# Substitutions in a nanobody against a peptidase S26 domain-containing protein

Target, a peptidase S26 domain-containing protein from Actinomycetota (possibly a single domain): MRTASIRRRGLVLWVAVAALAVALARRSERVEVAGGSMRPTLQPGDRVLVWRTRRVLPGTLVVLPDPRVGSRPLVKRVAAGQGATLFVGGKDLRAGPDEVLLLGDDPGSSTDSRTFGPVRVDALGGRVVYRYAPRTRAGRVR

Starting nanobody (VHH): QVQLVESGGGLVQAEGSLRLSCLVSGDILDVYSMGWYRQAPGKQREFVARIWSSGSTEYADSVRGRFTISKDNSKKTLYLQMGSLQPEDTAVYYCRLYAEGDYWGQGTQVTVSS

A model of the two together, with the target as the first chain:
């Protein structure tokens, strides 16, 4: 039989652990990849974990809203950010201080910043951090 | 699926003004850039104006100084304020969303009489 003091300390610990778990779960999202614009890095049907953050670096994968019905988010790669200029599609594109330039990894099938220009960081859904399915391709995405 | 619905077209005298509106279904107006195009009978669709997500604007030479593109994210609406209209501005005007996929409105007719 535990004393009331020991049982109370155990309860407080579990409440704190549960609160932390909820906070972490609220910052993450499971996303199924639609489309092929990120081939070969991601395939349609890949399942990835997205961390909700506004801190994104060049080279990372990010999600943004898809205007299509049945909306799975789009995934693109940050090619440049914060005041950088990128020459693509025969022209210079410039990211403002709170913007990024996004490119898909499949040059033949991606509609990205070559078409829609820079995207504000606060419009992004977050950063792809891990592919968890299928198991044969599970791991960090790079 | 995002839909784009233009309105505000009509018949107007030369040197007159119109304001076109494009209502956007969905919360994407502040994510992607948008623009206006026009198509006169027998001609190819041509670029008129574009507004980037940052608010920066770009115009075709034929309309620079006469037309103003703007948006209101809270109303999910893209605008084209057209001034000093001339008969050669007569066309069906389309709004466009620049995103993955092909997103155009169905168009609104603008007719400028002399």
């Amino acid at each position: 039989m535990r004393t009331a003091s020991i049982r109370r300390r155990g309860l407080v610990l579990w409440v704190a652990v549960a609160a932390l778990a909820v906070a972490l779960a609220r910052r993450s999202e499971r996303v199924e990849v639609a489309g092929g614009s990120m081939r070969p890095t991601l395939q349609p049907g890949d399942r990835v974990l997205v961390w909700r953050t506004r801190r994104v670096l060049p080279g990372t994968l990010v999600v943004l809203p898809d205007p299509r019905v049945g909306s799975r988010p789009l995934v693109k790669r940050v090619a440049a950010g914060q005041g950088a200029t990128l020459f693509v599609g025969g022209k210079d594109l410039r990211a403002g201080p709170d913007e990024v330039l996004l490119l898909g990894d499949d040059p033949g099938s991606s509609t990205d910043s070559r078409t829609f220009g820079p995207v504000r960081v606060d419009a992004l859904g977050g950063r792809v951090v891990y592919r968890y399915a299928p198991r044969t391709r599970a791991g960090r995405v790079r | 699926q995002v839909q784009l619905v233009e309105s505000g077209g009509g018949l107007v005298q030369a040197e007159g003004s119109l304001r076109l509106s494009c209502l956007v279904s969905g919360d994407i107006l502040d994510v992607y850039s948008m623009g206006w195009y026009r198509q006169a009978p027998g001609k190819q669709r041509e670029f008129v104006a574009r507004i980037w997500s940052s608010g920066s604007t770009e115009y075709a030479d034929s309309v620079r100084g006469r037309f103003t593109i703007s948006k209101d994210n809270s109303k999910k609406t893209l605008y084209l304020q057209m001034g000093s209209l001339q008969p050669e501005d007569t066309a069906v005007y389309y709004c466009r969303l620049y995103a993955e996929g092909d997103y155009w409105g169905q168009g609104t007719q603008v007719t400028v009489s002399s």

The target site is mostly loops. Leu64, Pro65, Pro67, Leu74 and Phe116 provide nonpolar surface, while Arg68, Lys76, Glu99 and Arg120 provide charge. The nanobody engages it with all three CDR loops and its N-terminus. Numbering is sequential along each chain and follows no antibody scheme.

All structures and binding effects here are computed, not measured, and may be mistaken. Each round makes one substitution in the parent sequence, meaning the best binder so far.

## Round 1: glutamate 100 to aspartate

The Asp100 form of the binder is predicted to grip the target less tightly. In CDR3, Glu100 forms a salt bridge with target Lys76 and lies against Leu74 and Thr111. Aspartate keeps the charge but may be too short to reach that lysine, although no reliable pose is available to check this.

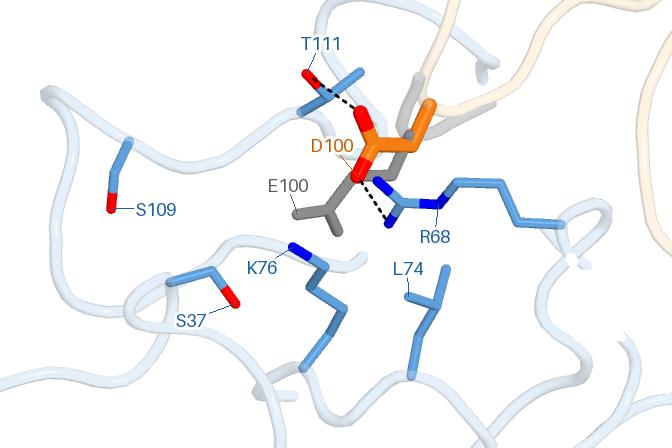
Glutamate 100 (gray) to aspartate (orange), with target residues including Leu74, Lys76 and Thr111 in blue. Here and below, any dashes link polar atoms that lie close in one sampled model; the text goes by what most predictions agree on, which may be fewer bonds.

## Round 2: serine 53 to arginine

The Arg53 variant's predicted affinity sinks far below that of the parent sequence. Ser53, in CDR2, hydrogen-bonds to the backbone of target Pro118. The variant cannot be placed confidently, but a long, positive side chain plausibly fits poorly so near the target backbone and Arg120.

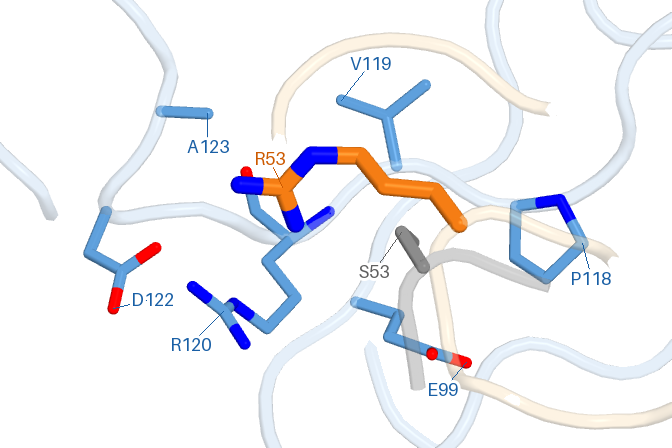
Serine 53 to arginine, with target Pro118, Val119 and Arg120.

## Round 3: aspartate 30 to serine

It would seem that serine at position 30 leaves predicted affinity lower. In CDR1, Asp30 meets target Arg120 through a backbone hydrogen bond and a salt bridge. The variant's pose is uncertain, but losing the negative charge is a likely cost.

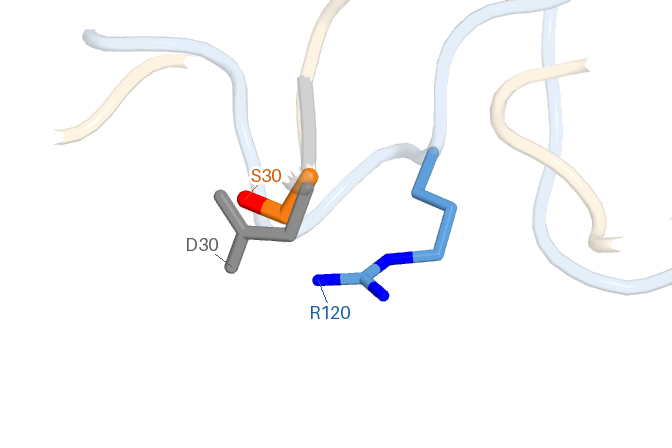
Aspartate 30 to serine, with target Arg120.

## Round 4: tyrosine 103 to phenylalanine

The Phe103 form is predicted to grip the target more tightly, and it becomes the parent sequence. Both rings at this CDR3 position rest against target Pro67 and Arg68, so the contacts do not explain the gain. Possibly the tyrosine hydroxyl, with no hydrogen bond to the target, is costly to bury.

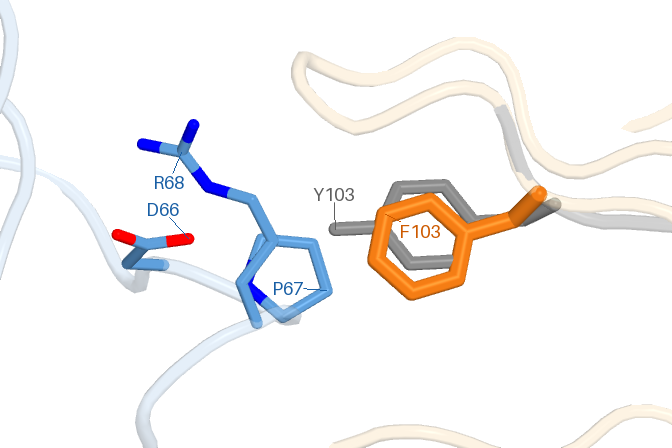
Tyrosine 103 to phenylalanine, with target Pro67 and Arg68.

## Round 5: glutamate 100 to glutamine

The Gln100 variant's modelled affinity falls below that of the parent sequence. Glutamine keeps glutamate's packing against target Arg68, Leu74 and Thr111 but loses the salt bridge to Lys76. Because the side chains are nearly the same size, this points to charge as the useful feature.

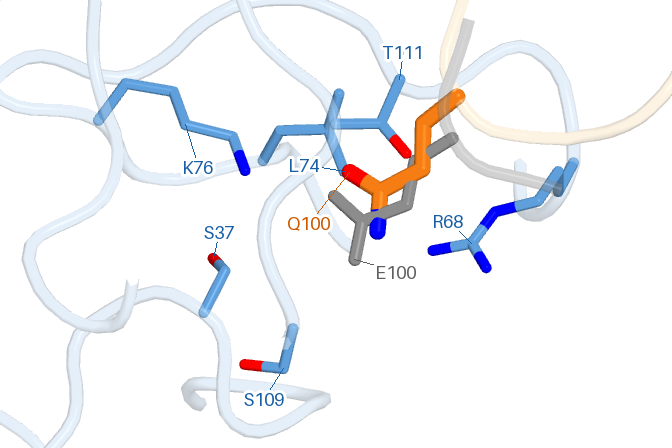
Glutamate 100 to glutamine, with target Arg68, Leu74, Lys76 and Thr111.

## Round 6: arginine 96 to serine

Serine at position 96 appears to leave computed affinity lower. Neither residue at this CDR3 position touches the target consistently, yet binder Trp52 loses its contact with target Phe116. Arg96 may therefore help indirectly, by supporting the shape of the binding loops.

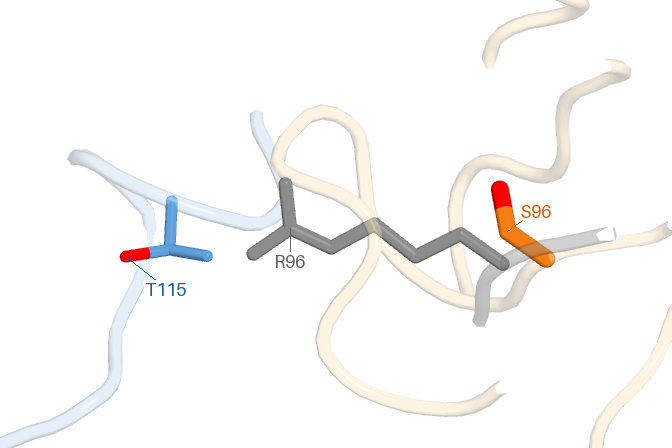
Arginine 96 to serine, with target Thr115.

## Round 7: serine 54 to tyrosine

The Tyr54 form is expected to grip the target far less tightly. Ser54, in CDR2, only grazes target Glu99. No dependable pose emerges with tyrosine, whose ring may be too bulky for this part of the loop.

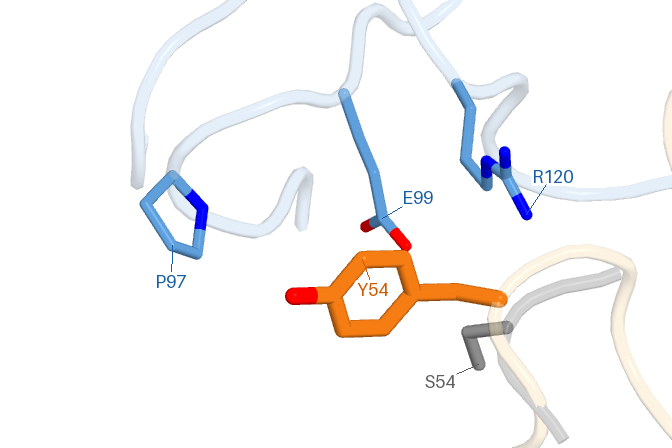
Serine 54 to tyrosine, with target Pro97, Glu99 and Arg120.

## Round 8: leucine 97 to tyrosine

The Tyr97 variant's predicted affinity drops below that of the parent sequence. Like leucine, it lies against target Pro67 from CDR3. Binder Gln1 gains contact with target Val69, but binder Tyr32 loses its own contact with Pro67. The larger ring may be displacing a useful neighbor from the proline.

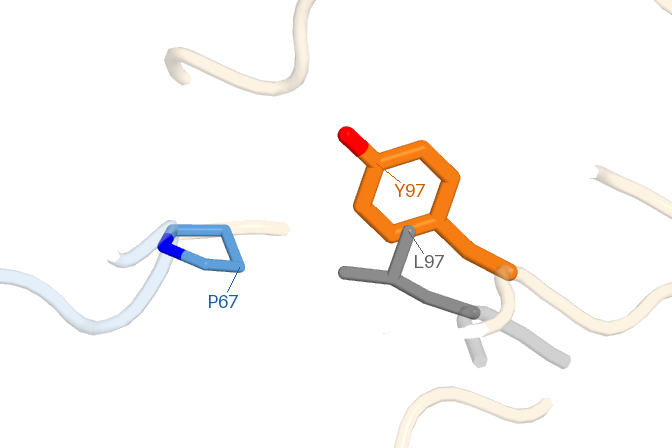
Leucine 97 to tyrosine, with target Pro67.

## Round 9: aspartate 30 to valine

It would seem that valine at position 30 leaves modelled affinity much lower. In the current parent sequence, Asp30 has a backbone hydrogen bond to target Arg120, while the variant has no trustworthy pose. Valine removes the charge, as serine does, and its branched, nonpolar shape may further disturb the loop.

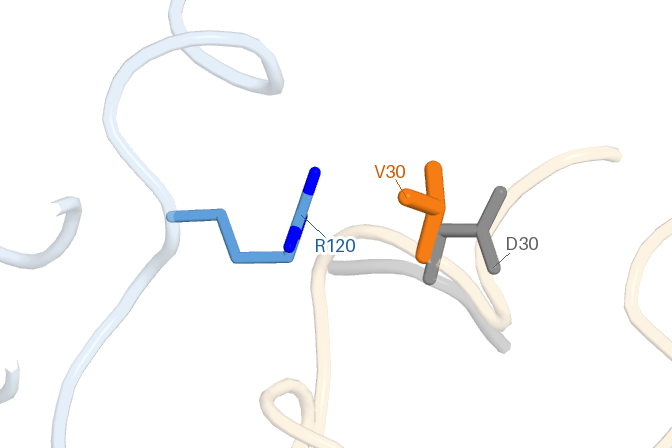
Aspartate 30 to valine, with target Arg120.

## Round 10: tryptophan 52 to tyrosine

The Tyr52 form is predicted to hold the target more tightly and is carried forward with Phe103. In CDR2, tryptophan covers target Phe116 and Gly117, whereas tyrosine keeps only Gly117. Binder Arg50 gains a hydrogen bond to the backbone of target Thr115, and binder Ser53 switches its bond from the backbone of Pro118 to that of Arg120. Binder Asp30 loses its backbone bond to that arginine. The smaller ring may let CDR2 settle more favorably along the target.

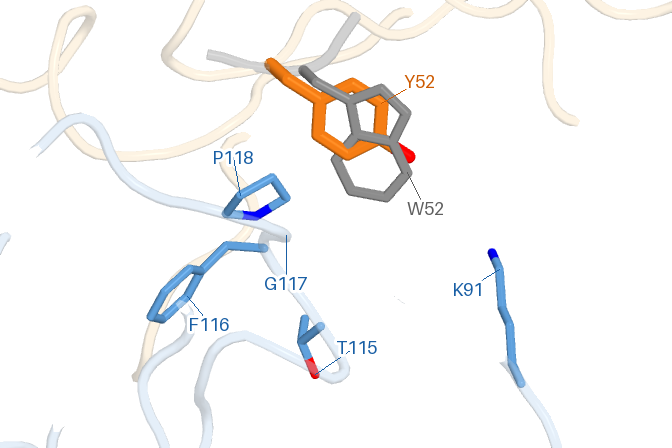
Tryptophan 52 to tyrosine, with target Thr115, Phe116, Gly117 and Pro118.

## Round 11: tyrosine 32 to phenylalanine

The Phe32 variant's computed affinity sinks below that of the parent sequence. Tyr32, in CDR1, nestles among target Leu64, Pro67 and Phe116 and hydrogen-bonds to the Pro65 backbone. Phenylalanine keeps the packing but not the bond. In addition, binder Ala99 loses target Pro67, and binder Glu100 loses Leu74 and its Lys76 salt bridge. The hydroxyl thus seems to help seat the wider interface.

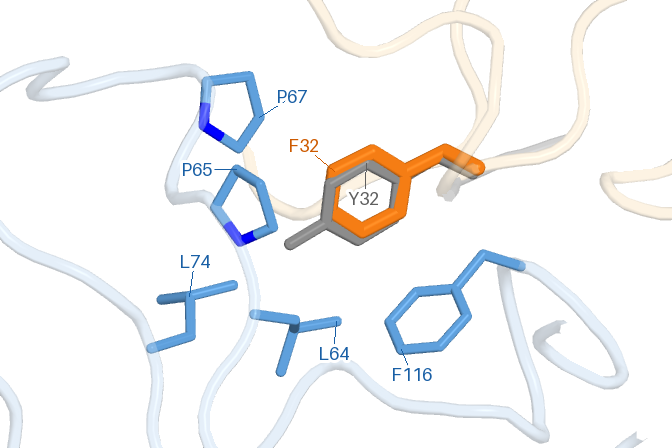
Tyrosine 32 to phenylalanine, with target Leu64, Pro65, Pro67 and Phe116.

## Round 12: tyrosine 32 to leucine

Leucine at position 32 appears to leave predicted affinity far lower. Its contacts cannot be assigned with confidence. Leucine has neither the hydroxyl that bonds to target Pro65 nor the flat ring, suggesting that nonpolar character alone is insufficient here.

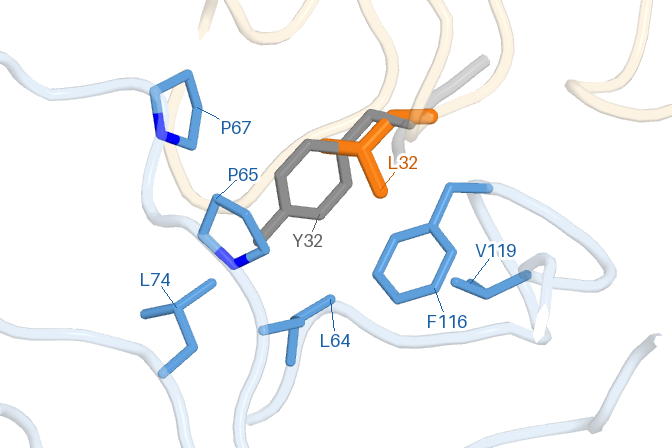
Tyrosine 32 to leucine, with target Leu64, Pro65, Pro67 and Phe116.

## Round 13: isoleucine 28 to phenylalanine

The Phe28 form is predicted to grip the target about as tightly, so the parent sequence keeps isoleucine. In CDR1, Ile28 touches target Pro65, and phenylalanine extends this to Asp66 and Pro67. Meanwhile, binder Gln1 loses contact with target Arg68. The ring's wider reach brings no evident net benefit.

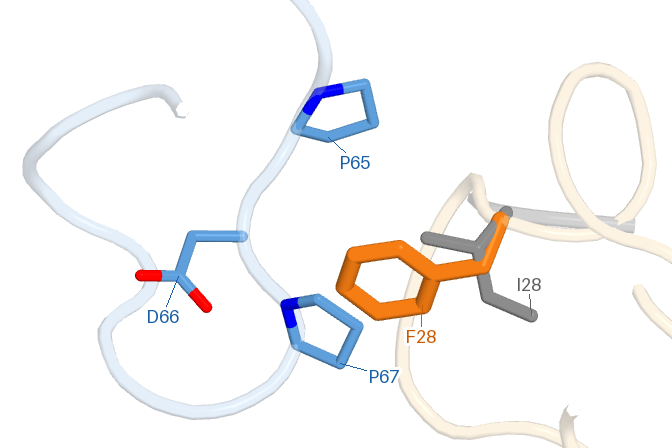
Isoleucine 28 to phenylalanine, with target Pro65, Asp66 and Pro67.

## Round 14: glutamate 100 to aspartate

With Tyr52 and Phe103 now present, the Asp100 variant's predicted affinity stays roughly level with that of the parent sequence, which keeps Glu100. Aspartate still touches target Arg68 and Thr111, gives up Leu74, and forms its salt bridge with Arg68 instead of Lys76. Binder Ala99 also loses target Pro67. The alternative salt bridge may compensate, and the contrast with round 1 suggests that a substitution's effect depends on the surrounding sequence.

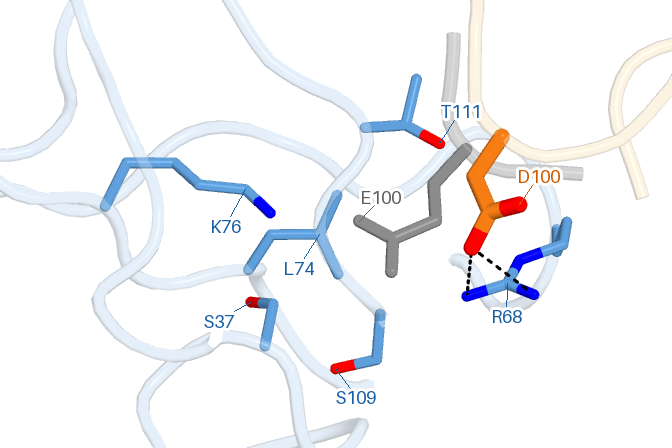
Glutamate 100 to aspartate, with target Arg68, Leu74, Lys76 and Thr111.

## Round 15: tyrosine 32 to alanine

It would seem that alanine at position 32 leaves computed affinity much lower. No convincing pose results. A methyl group presumably cannot fill the space among target Leu64, Pro67 and Phe116, and it offers Pro65 no hydrogen bond.

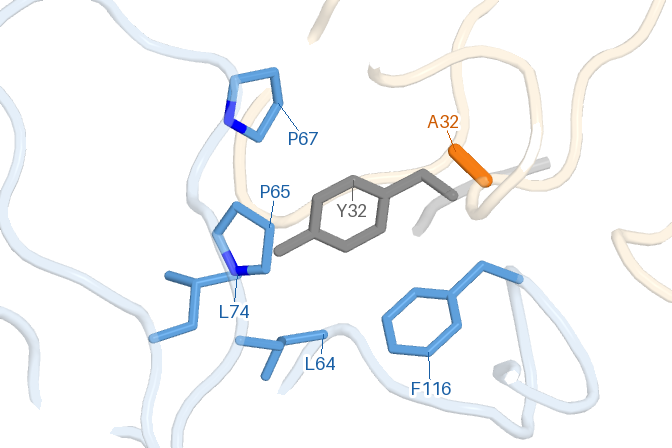
Tyrosine 32 to alanine, with target Leu64, Pro65, Pro67 and Phe116.

## Round 16: serine 54 to glycine

The Gly54 form is expected to grip the target more tightly, and it becomes the parent sequence. By this stage Ser54 hydrogen-bonds to target Glu99. Glycine bonds to the same residue through its backbone, while binder Glu100 loses contact with target Leu74. Having no side chain may let CDR2 turn with less strain or approach more closely.

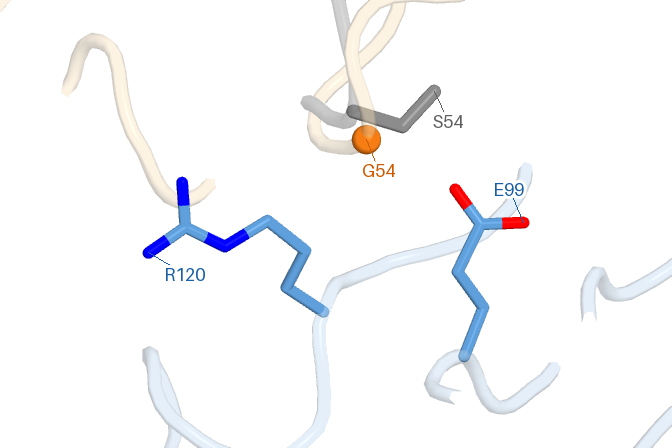
Serine 54 to glycine, with target Glu99 and Arg120.

## Round 17: glycine 54 to leucine

The Leu54 variant's modelled affinity falls far below that of the parent sequence. Leucine presses against target Asp98, Glu99 and Arg120, and the backbone hydrogen bond disappears. Binder Ile28 and Ser53 also lose contact with target Pro65 and Val119, respectively. Together with the tyrosine result, this suggests that bulky, largely nonpolar groups are ill suited to this charged patch.

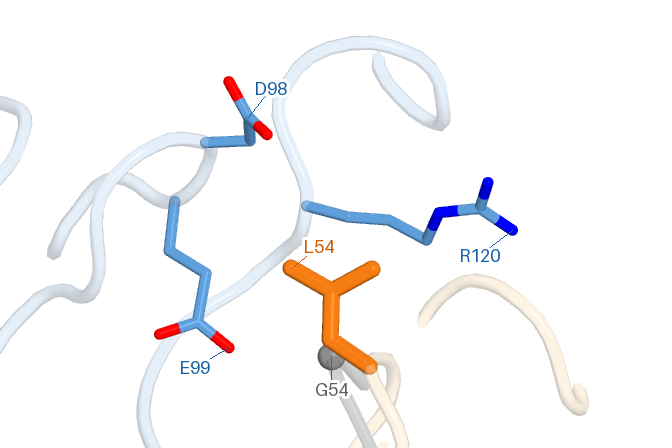
Glycine 54 to leucine, with target Asp98, Glu99 and Arg120.

## The resulting design

Best sequence overall: QVQLVESGGGLVQAEGSLRLSCLVSGDILDVYSMGWYRQAPGKQREFVARIYSGGSTEYADSVRGRFTISKDNSKKTLYLQMGSLQPEDTAVYYCRLYAEGDFWGQGTQVTVSS

It combines tryptophan 52 to tyrosine, serine 54 to glycine and tyrosine 103 to phenylalanine. Its predicted binding is far better than that of the starting nanobody, and its interface is modelled with moderate confidence.

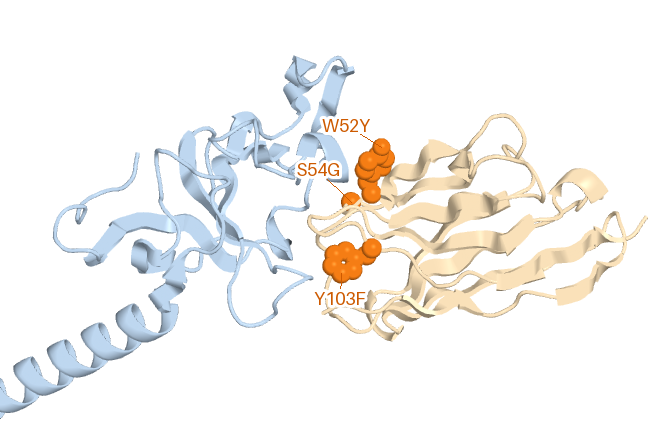
The final complex, with the target pale blue, the binder pale orange and the side chains that differ from the start as orange spheres.

## What this target wants from a binder

The predictions favor tyrosine at binder position 32, with its ring against target Leu64, Pro67 and Phe116 and its hydroxyl bonded to the Pro65 backbone. Elsewhere around Pro67, they prefer binder Leu97 and Phe103 to tyrosine, so a hydroxyl seems worthwhile where it has a partner. They also favor acidic side chains facing the target's positive charges: Asp30 opposite Arg120, and Glu100 opposite Arg68 and Lys76, with aspartate tolerated at 100 in one background.

In CDR2, the predictions favor tyrosine over tryptophan at 52, a small polar serine at 53 and glycine at 54, allowing hydrogen bonds to the target's backbone and Glu99. They argue against adding bulk at 53 or 54, neutralizing 30 or 100, trimming Tyr32, or assuming that binder Arg96 is dispensable because it lacks a steady contact.